# Side-chain swaps in a minibinder against a Bryobacterales TIM barrel protein

The site on this TIM barrel protein from Bryobacterales posed a mixed chemical problem: one 94-residue minibinder had to cover greasy side chains while accommodating closely spaced acids and bases. All structures here were modelled, and every effect on binding is a prediction rather than a measurement.

Target sequence: MTRKDFLVSAAAMPAVLSAQSTEQKVQRKNRIKQGVCGGVFGRNMPFEERAKQAARLGAHCYDLTQPEQWPILKKYGLVPNMTAGGGKLTDACNDKTLHDAIRAQFKENLPRAKKEGIPNVITFSGNRRGKSDEEGMDNCLLVLKDVIKLAEDNEVTICMELLNSKVDHKDYQCDHAKWGVELCKRVGSPRFKLLYDIYHMQIMEGDIIRTIRDNIQYFGHFHTAGNPGRHQFDDTQEMNYKGIAQAIVDTGYTGYMSHEYSPSQGKDPIATLDEMMRICDV

Starting binder: SPEESKKVVKTMNEKKKKIVKDLKKNGINPKLIKKVEKLFKKRLKDFVEEFGDDLDEEDIKLFMKAFMALLTELFENDPDNDDFDSDKILIQLQ

Backbone model:
Amino acid sequence: MTRKDFLVSAAAMPAVLSAQSTEQKVQRKNRIKQGVCGGVFGRNMPFEERAKQAARLGAHCYDLTQPEQWPILKKYGLVPNMTAGGGKLTDACNDKTLHDAIRAQFKENLPRAKKEGIPNVITFSGNRRGKSDEEGMDNCLLVLKDVIKLAEDNEVTICMELLNSKVDHKDYQCDHAKWGVELCKRVGSPRFKLLYDIYHMQIMEGDIIRTIRDNIQYFGHFHTAGNPGRHQFDDTQEMNYKGIAQAIVDTGYTGYMSHEYSPSQGKDPIATLDEMMRICDV
Amino acid sequence: SPEESKKVVKTMNEKKKKIVKDLKKNGINPKLIKKVEKLFKKRLKDFVEEFGDDLDEEDIKLFMKAFMALLTELFENDPDNDDFDSDKILIQLQ
Repeated sequence: MTRKDFLVSAAAMPAVLSAQSTEQKVQRKNRIKQGVCGGVFGRNMPFEERAKQAARLGAHCYDLTQPEQWPILKKYGLVPNMTAGGGKLTDACNDKTLHDAIRAQFKENLPRAKKEGIPNVITFSGNRRGKSDEEGMDNCLLVLKDVIKLAEDNEVTICMELLNSKVDHKDYQCDHAKWGVELCKRVGSPRFKLLYDIYHMQIMEGDIIRTIRDNIQYFGHFHTAGNPGRHQFDDTQEMNYKGIAQAIVDTGYTGYMSHEYSPSQGKDPIATLDEMMRICDV
Repeated sequence: SPEESKKVVKTMNEKKKKIVKDLKKNGINPKLIKKVEKLFKKRLKDFVEEFGDDLDEEDIKLFMKAFMALLTELFENDPDNDDFDSDKILIQLQ
């Protein structure tokens, strides 16, 4: 037995999870290229089944996957997206002591993204740890300036995620669109943009549609979820995702928008995702 | 060689310690972290039993790659994963 055979001796596939849906591909208008993060499928679904169902429901991309998962995504015509760029959520671009490591990460990840057909990689500001907005921006700018030419040469976009520091990611620095947009302006490249996470920005500042309209050139990707609770968009949450999706379409945005929620207990994950995608398919 | 194999195993365990440290720093549920450690221990034990006198540095790369795939499966499916952003944490691990 080779080492590869031993290591990939995956558990025998258990009896199939309750399959569900028709095998028929769902038709979408596709004025927005919708995608998914794995959480939308809940638990107890093998990754290949997640990829199969995402593709059948009309998803274009699948965010935040490991390289070992990319062949499965491509089997179903899905684009791996928002893959690893540089830094960690809490320890990243605003910390100069990490810049050597972060440059090394981008040096590996950007050419690999090009090779694999990955359009966007994710990065983070890190936590403030007492840094002012200006100090944090100056620090992020130093490392981003060092790597942005590589991103341009490989035609891969680096997206820094906007996250809420109020509830989920206390002390995170890139927590307001204005700060992130200013960083994009200072980097001065179309290959550095923001992941505008609608759930997180609702918590921090709201005013979602105006912010999108005013800043769309700096947004490279979107994530969705209901607020409160980070579940599907149903009557328990406050945002008008049909209106938000229409606003995104109206700007002429050509990138992706991926769903990043967990279905509420008792809901069928596939039917729920179909509904979320229908709402946003304006 | 047996001596080279011992160094390889030591390095694999050091990489596990770094993963666990990063998971703790990011607030991952302690119950899930215990499962990560058990999974690593089990997989390393089985790998060493099969190949233990003939391990080299390439085995570190192969083993850790396979382990990250198992870790991803664990996080996607285990009910003790209560962190909505755990996929962002996992893709940034070394």

Initially, binder helices 2 and 3 lay against the target's Arg3, Phe6 and Leu7. Helix 4 met the target's Leu64 and Ala84, and binder Lys88 reached the target acids Glu161, Asp197 and Glu260. Each round modified the current lead, beginning with this design.

## 1. Asp22 to Glu and Phe84 to Pro

This variant's modelled affinity probably rose above the starting design's. In helix 1, Glu22 kept aspartate's salt bridge to target Lys88 and added packing against it, although its longer reach brought it near target Asp91. In a loop, Pro84 retained phenylalanine's contact with target Arg230 but lost Ser262. Better reach or a stiffer loop could have helped, but neither swap was isolated. Both were carried forward in the current lead.

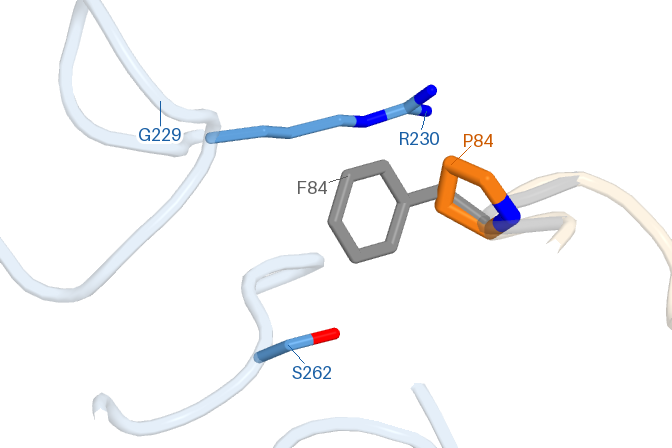
Phe84 to Pro beside target Gly229, Arg230 and Ser262, with the old side chain gray, the new one orange and target residues blue. In every panel, a dashed line is a polar contact in that particular model; the text counts only contacts that most of the models share.

## 2. Lys65 to Gln and Leu90 to Phe

These swaps were expected to weaken binding. Lys65, in helix 3, had rested against target Glu68, near the like charge of Arg112; neutral glutamine only grazed Glu68. In helix 4, position 90 kept its backbone hydrogen bond to target Gln66, so the ring added no evident contact. Either swap could have been responsible, and both were dropped.

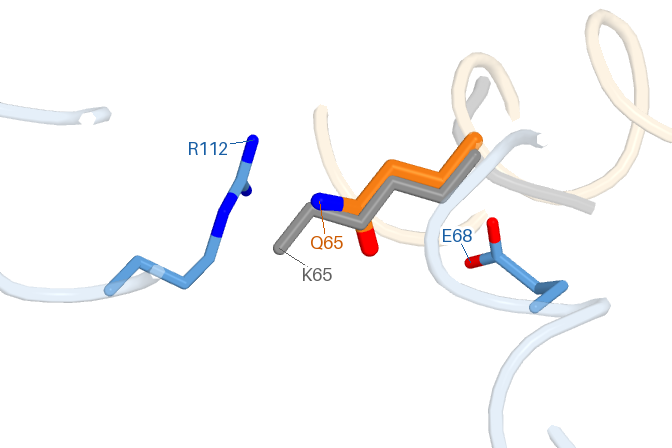
Lys65 to Gln, with target Glu68 and Arg112.

## 3. Phe51 to Glu and Glu73 to Trp

Affinity was estimated to be close to that of the current lead. Phe51, in helix 2, had covered target Arg3 and Phe6; glutamate gave up Phe6 but formed a salt bridge with Arg3. In helix 3, Trp73 lay against target Met13, whereas glutamate had met target Phe47. Other binder contacts with Arg3, Phe6 and Leu7 disappeared, so gains and losses may have cancelled. Neither swap was kept.

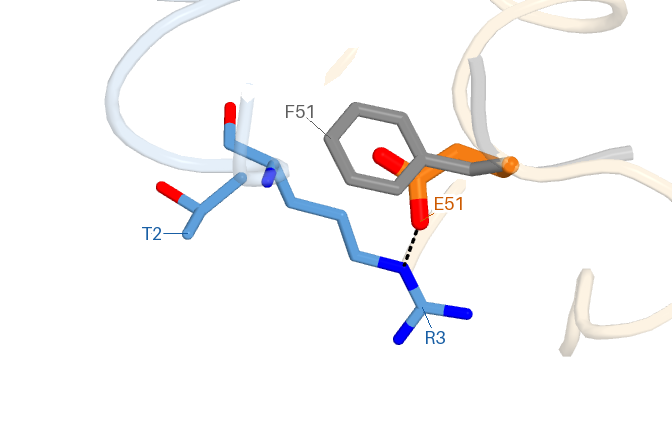
Phe51 to Glu near target Thr2 and Arg3, with the old binder laid onto the new pose.

## 4. Gln94 to Glu

This swap had no appreciable effect on predicted binding. The binder's terminal glutamine had only brushed target Gln66 and Pro67, and glutamate found no stable partner. There was apparently little to lose here, and Gln94 stayed.

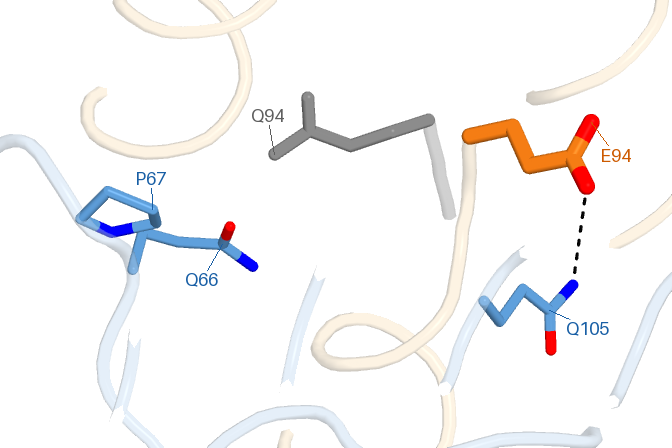
Gln94 to Glu, with target Gln66, Pro67 and Gln105.

## 5. Leu62 to Met and Lys65 to Ile

In silico, affinity was on par with the current lead. Leu62, in helix 3, had skimmed target Arg3 and Leu7, while flexible methionine settled against Arg3 and Lys4. Ile65 preserved the contact with target Glu68 without placing a charge near Arg112. The backbone of binder residues 75 and 76 also gained hydrogen bonds to target Arg43. These additions brought no net benefit, and the pair was set aside.

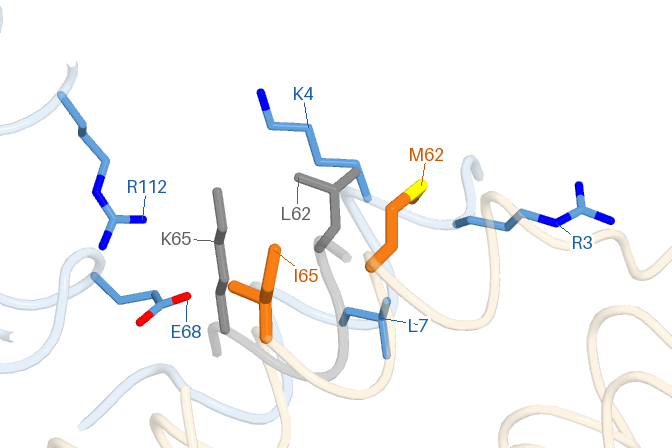
Leu62 to Met and Lys65 to Ile, with target Arg3, Lys4, Leu7, Glu68 and Arg112.

## 6. Leu55 to Ile

Computed affinity probably stayed level with the current lead. Both isomers made only glancing contact with target Arg3 from the loop after helix 2, so moving the branch point seemed to matter little. Leu55 remained.

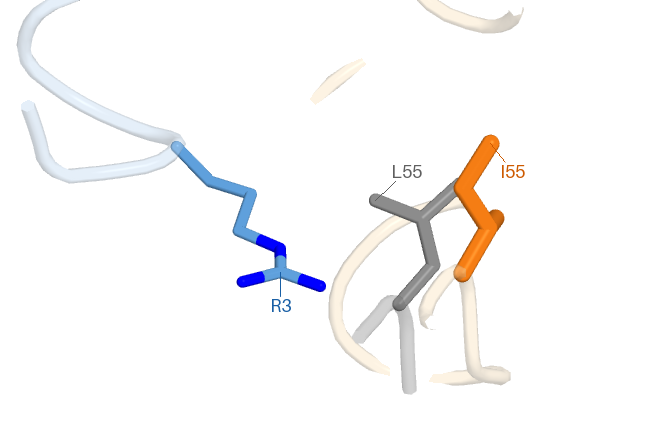
Leu55 to Ile beside target Arg3.

## 7. Asp46 to Asn

The swap was expected to leave binding about as it was. Asp46, in helix 2, had leaned on target Phe6. Asparagine largely withdrew, while binder Arg43 picked up target Ala11. With no salt bridge at stake, the charge appeared dispensable, but the swap was not adopted.

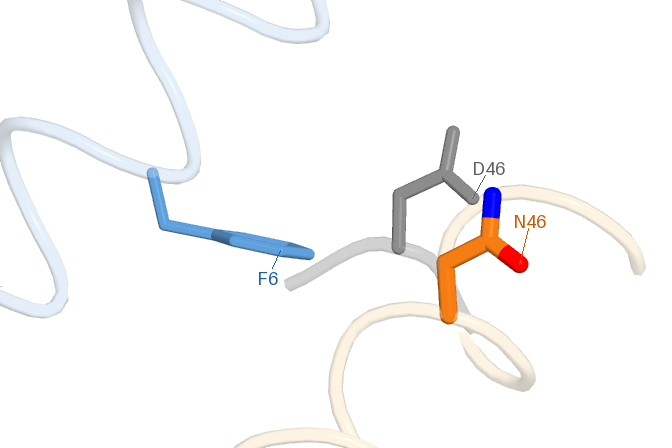
Asp46 to Asn beside target Phe6.

## 8. Leu90 to Lys

Affinity was estimated to be lower than that of the current lead. Lysine kept the backbone hydrogen bond to target Gln66 and added a bond to the backbone of target Leu64. Elsewhere, binder Glu76 exchanged its salt bridge with target Arg50 for a hydrogen bond to Gln69, and binder Lys65 left target Glu68. Together with round 2, this suggested that leucine suited helix 4, though its own contacts did not show why. Leu90 was retained.

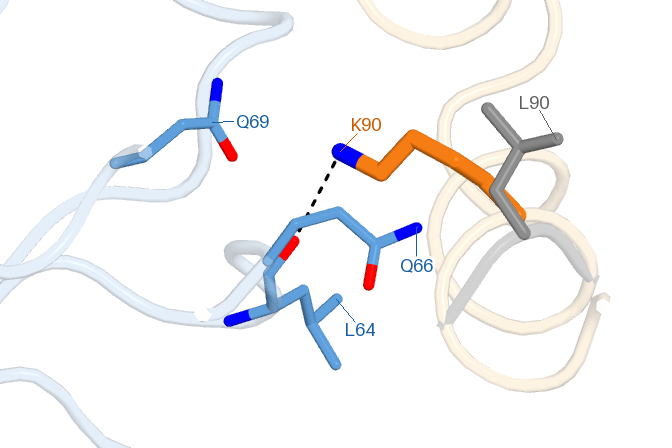
Leu90 to Lys, with target Leu64, Gln66 and Gln69.

## 9. Asp54 to Phe and Asp78 to Tyr

The pair weakened binding in the model. Both loop positions kept their backbone hydrogen bonds, 54 to target Arg3 and 78 to target Arg43. Binder Asp82 and Asp83 even gained salt bridges to target Arg43 and Arg230, so the contacts did not explain the decline. Replacing small acids with rings beside arginines may have cost general electrostatic attraction. Both swaps were discarded.

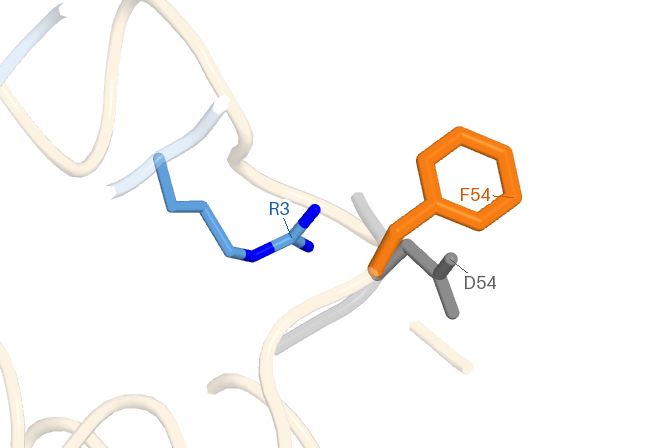
Asp54 to Phe near target Arg3, with the old binder laid onto the new pose.

## 10. Lys65 to Asn and Asn81 to His

In silico, this variant roughly matched the current lead's affinity. Asn65 still lay against target Glu68, as isoleucine had, suggesting that this contact did not require a positive charge. In the loop, His81 preserved the backbone hydrogen bond to target Arg43, which needs no particular side chain. The current lead was unchanged.

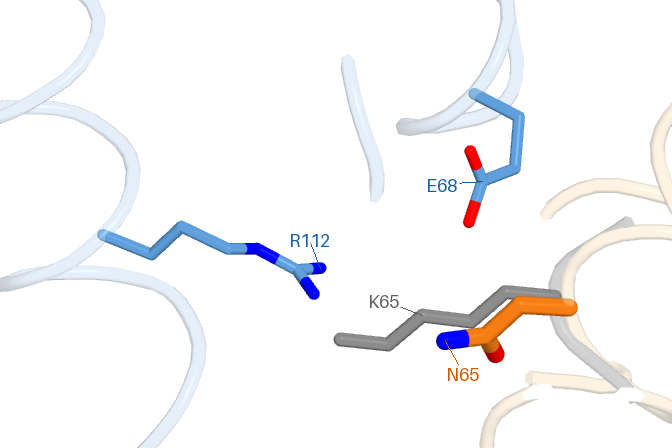
Lys65 to Asn, with target Glu68 and Arg112.

## 11. Glu22 to Asn

Predicted affinity probably sank below that of the current lead. The shorter, neutral asparagine lost both the salt bridge and the packing with target Lys88, and binder Phe63 slipped off target Leu7. Attraction to the lysine apparently outweighed any repulsion from target Asp91, so Glu22 stayed.

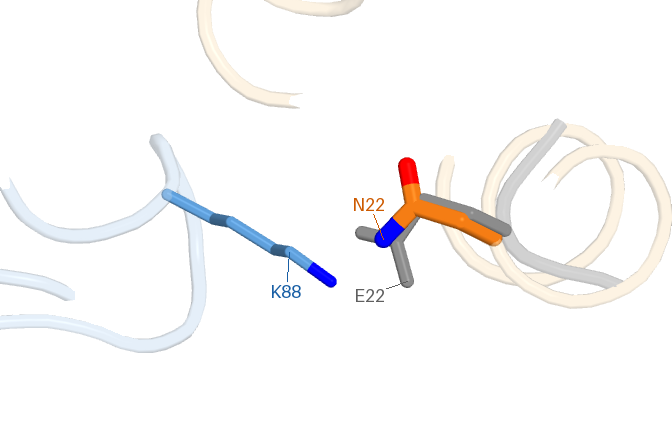
Glu22 to Asn beside target Lys88.

## 12. Ala69 to Asn

This swap was expected to improve binding. Alanine, in helix 3, had scarcely reached target Glu68, whereas asparagine rested against it. A larger, uncharged polar group plausibly filled the gap without repelling the acid. Binder Asn81 also gained packing with target Arg43. Binder Glu76 traded its Arg50 salt bridge for a hydrogen bond to target Gln69, as in round 8, so that trade alone did not decide outcomes. Asn69 joined the current lead.

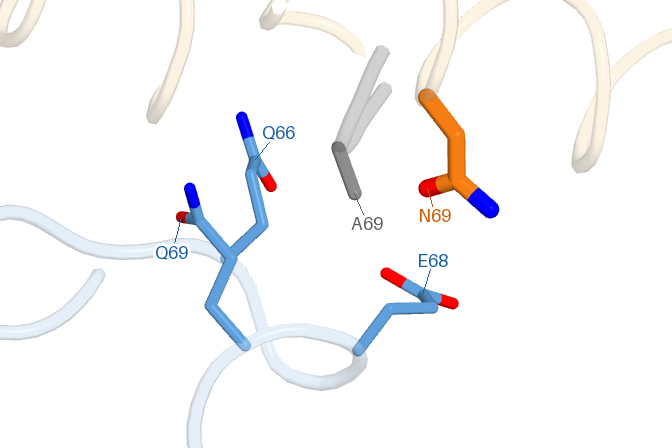
Ala69 to Asn, with target Gln66, Glu68 and Gln69.

## 13. Phe47 to Gln

Affinity was estimated to be near that of the current lead. The binder's Phe47, in helix 2, had spanned target Arg3, Phe6 and Leu7, while glutamine only brushed the latter two. Binder Leu62 also lost target Lys4. The contacts did not explain why so much packing could go at so little cost. Phenylalanine was kept.

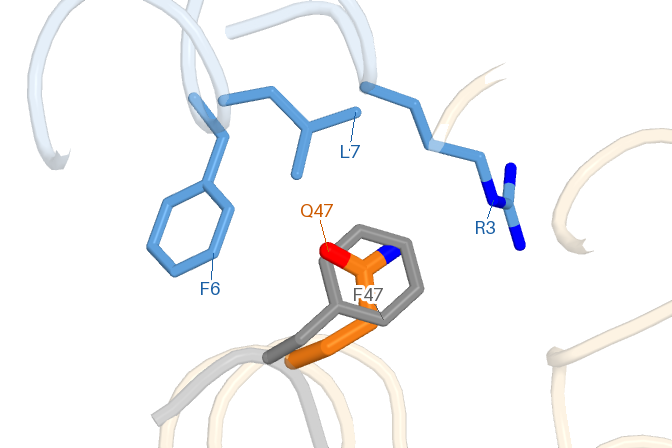
Phe47 to Gln, with target Arg3, Phe6 and Leu7.

## 14. Phe63 to Tyr

The swap made essentially no difference to predicted binding. Either ring on helix 3 sat at the fringe of target Leu7, and the added hydroxyl found no target partner. Phe63 remained.

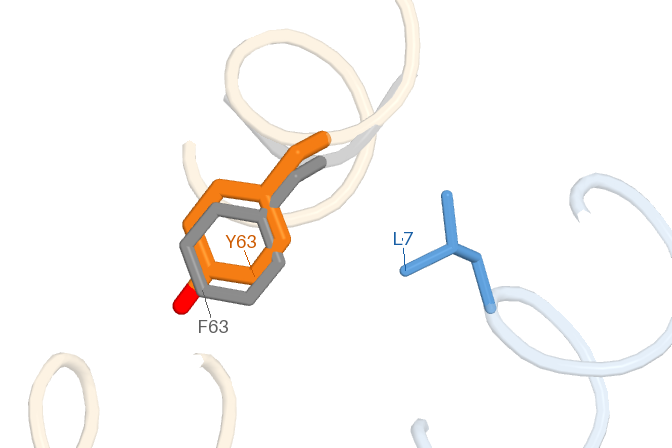
Phe63 to Tyr beside target Leu7.

## 15. Phe51 to Glu and Phe75 to Asp

In silico, affinity declined steeply relative to the current lead. Glu51 left target Phe6 and lay against Arg3 and Lys4, without the salt bridge of round 3. Binder Phe47 lost Arg3 and Phe6, and binder Asp54 lost its backbone bond to Arg3. In helix 3, Asp75 made a backbone hydrogen bond to target Arg43, which phenylalanine had hardly touched.

Because Glu51 had been tolerated earlier, suspicion fell on Asp75 or the combination, perhaps through disturbed packing within the binder. The background also differed, leaving the cause uncertain. Both swaps were rejected.

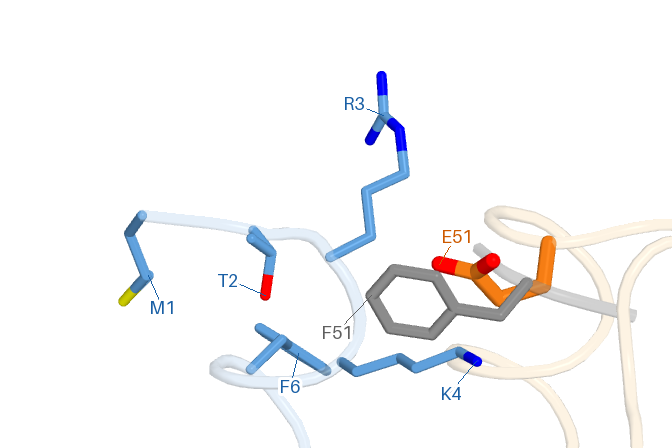
Phe51 to Glu, with target Met1, Thr2, Arg3, Lys4 and Phe6.

## 16. Glu50 to Lys and Ile91 to Glu

Modelled affinity probably fell far below that of the current lead. Lys50, in helix 2, stayed against target Phe6 despite the reversed charge. In helix 4, Glu91 kept isoleucine's contacts with target Leu64 and Ala84, added Thr83, and hydrogen-bonded to the backbone of Thr65 and Ala84. Those bonds may not have repaid the cost of stripping water from a carboxylate in a nonpolar spot. Lys50 could also have contributed, and neither swap was kept.

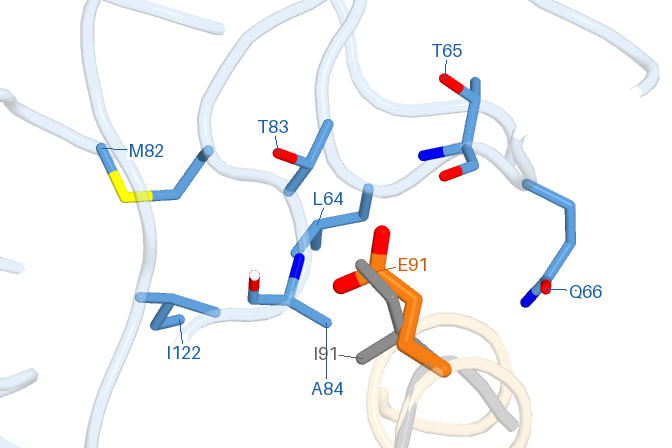
Ile91 to Glu, with target Leu64, Thr65, Thr83 and Ala84 among the surrounding residues.

## 17. Asp87 to Ala

This swap was expected to weaken binding. Alanine, in helix 4, still touched target Leu64 and removed a like charge near target Glu260. Binder Lys88 gained a salt bridge to target Asp197 but lost contact with Leu89, and binder Asp46 left target Phe6. The contacts offered no clear explanation, although aspartate may have helped stabilize the start of its helix. Asp87 stayed.

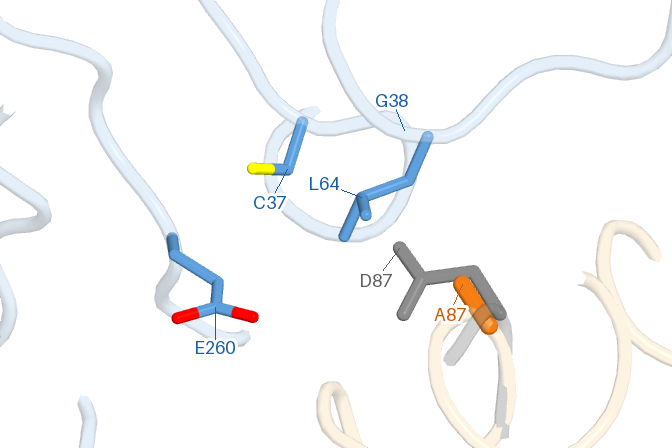
Asp87 to Ala, with target Cys37, Gly38, Leu64 and Glu260.

## What this target wanted from a binder

The best design came from round 12 and carried Asp22 to Glu, Phe84 to Pro and Ala69 to Asn. Its predicted binding was far better than the start's, with a confidently modelled interface.

Final binder: SPEESKKVVKTMNEKKKKIVKELKKNGINPKLIKKVEKLFKKRLKDFVEEFGDDLDEEDIKLFMKAFMNLLTELFENDPDNDDPDSDKILIQLQ

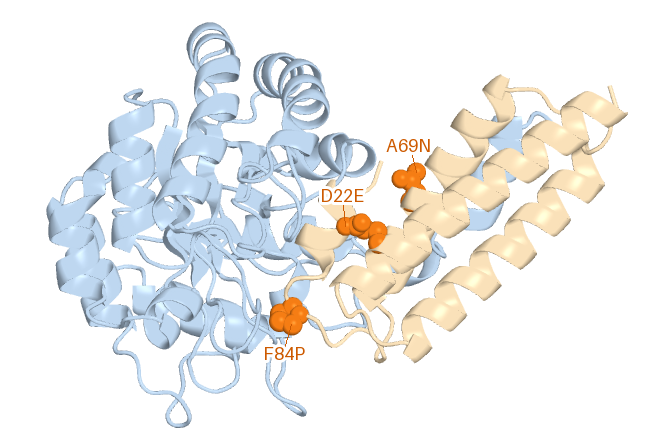
The whole final complex, with the target pale blue, the binder pale orange and side chains that differ from the start as orange spheres.

The predictions favored an acid at binder position 22 facing target Lys88, and asparagine over alanine at 69 against target Glu68. Pro84 beside target Arg230 was favored only as part of a pair. In helix 4, they favored keeping Asp87, Leu90 and, less directly, hydrophobic Ile91 against target Leu64 and Ala84.

Binder Lys88 bridged target Glu161 and Glu260, while binder Asp85 paired with target Arg230 and binder Asp59 with target Arg3, though none was varied. Binder Phe47 and Phe51 covered the target's Phe6 patch, yet each was replaceable in one variant, and position 65 accepted isoleucine or asparagine in paired swaps.

The predictions argued most strongly against acids at 51 and 75 together, and against Lys50 with Glu91. They also disfavored rings at both 54 and 78. Extra hydrogen bonds, or relief of an apparent charge clash, did not by themselves make a design better.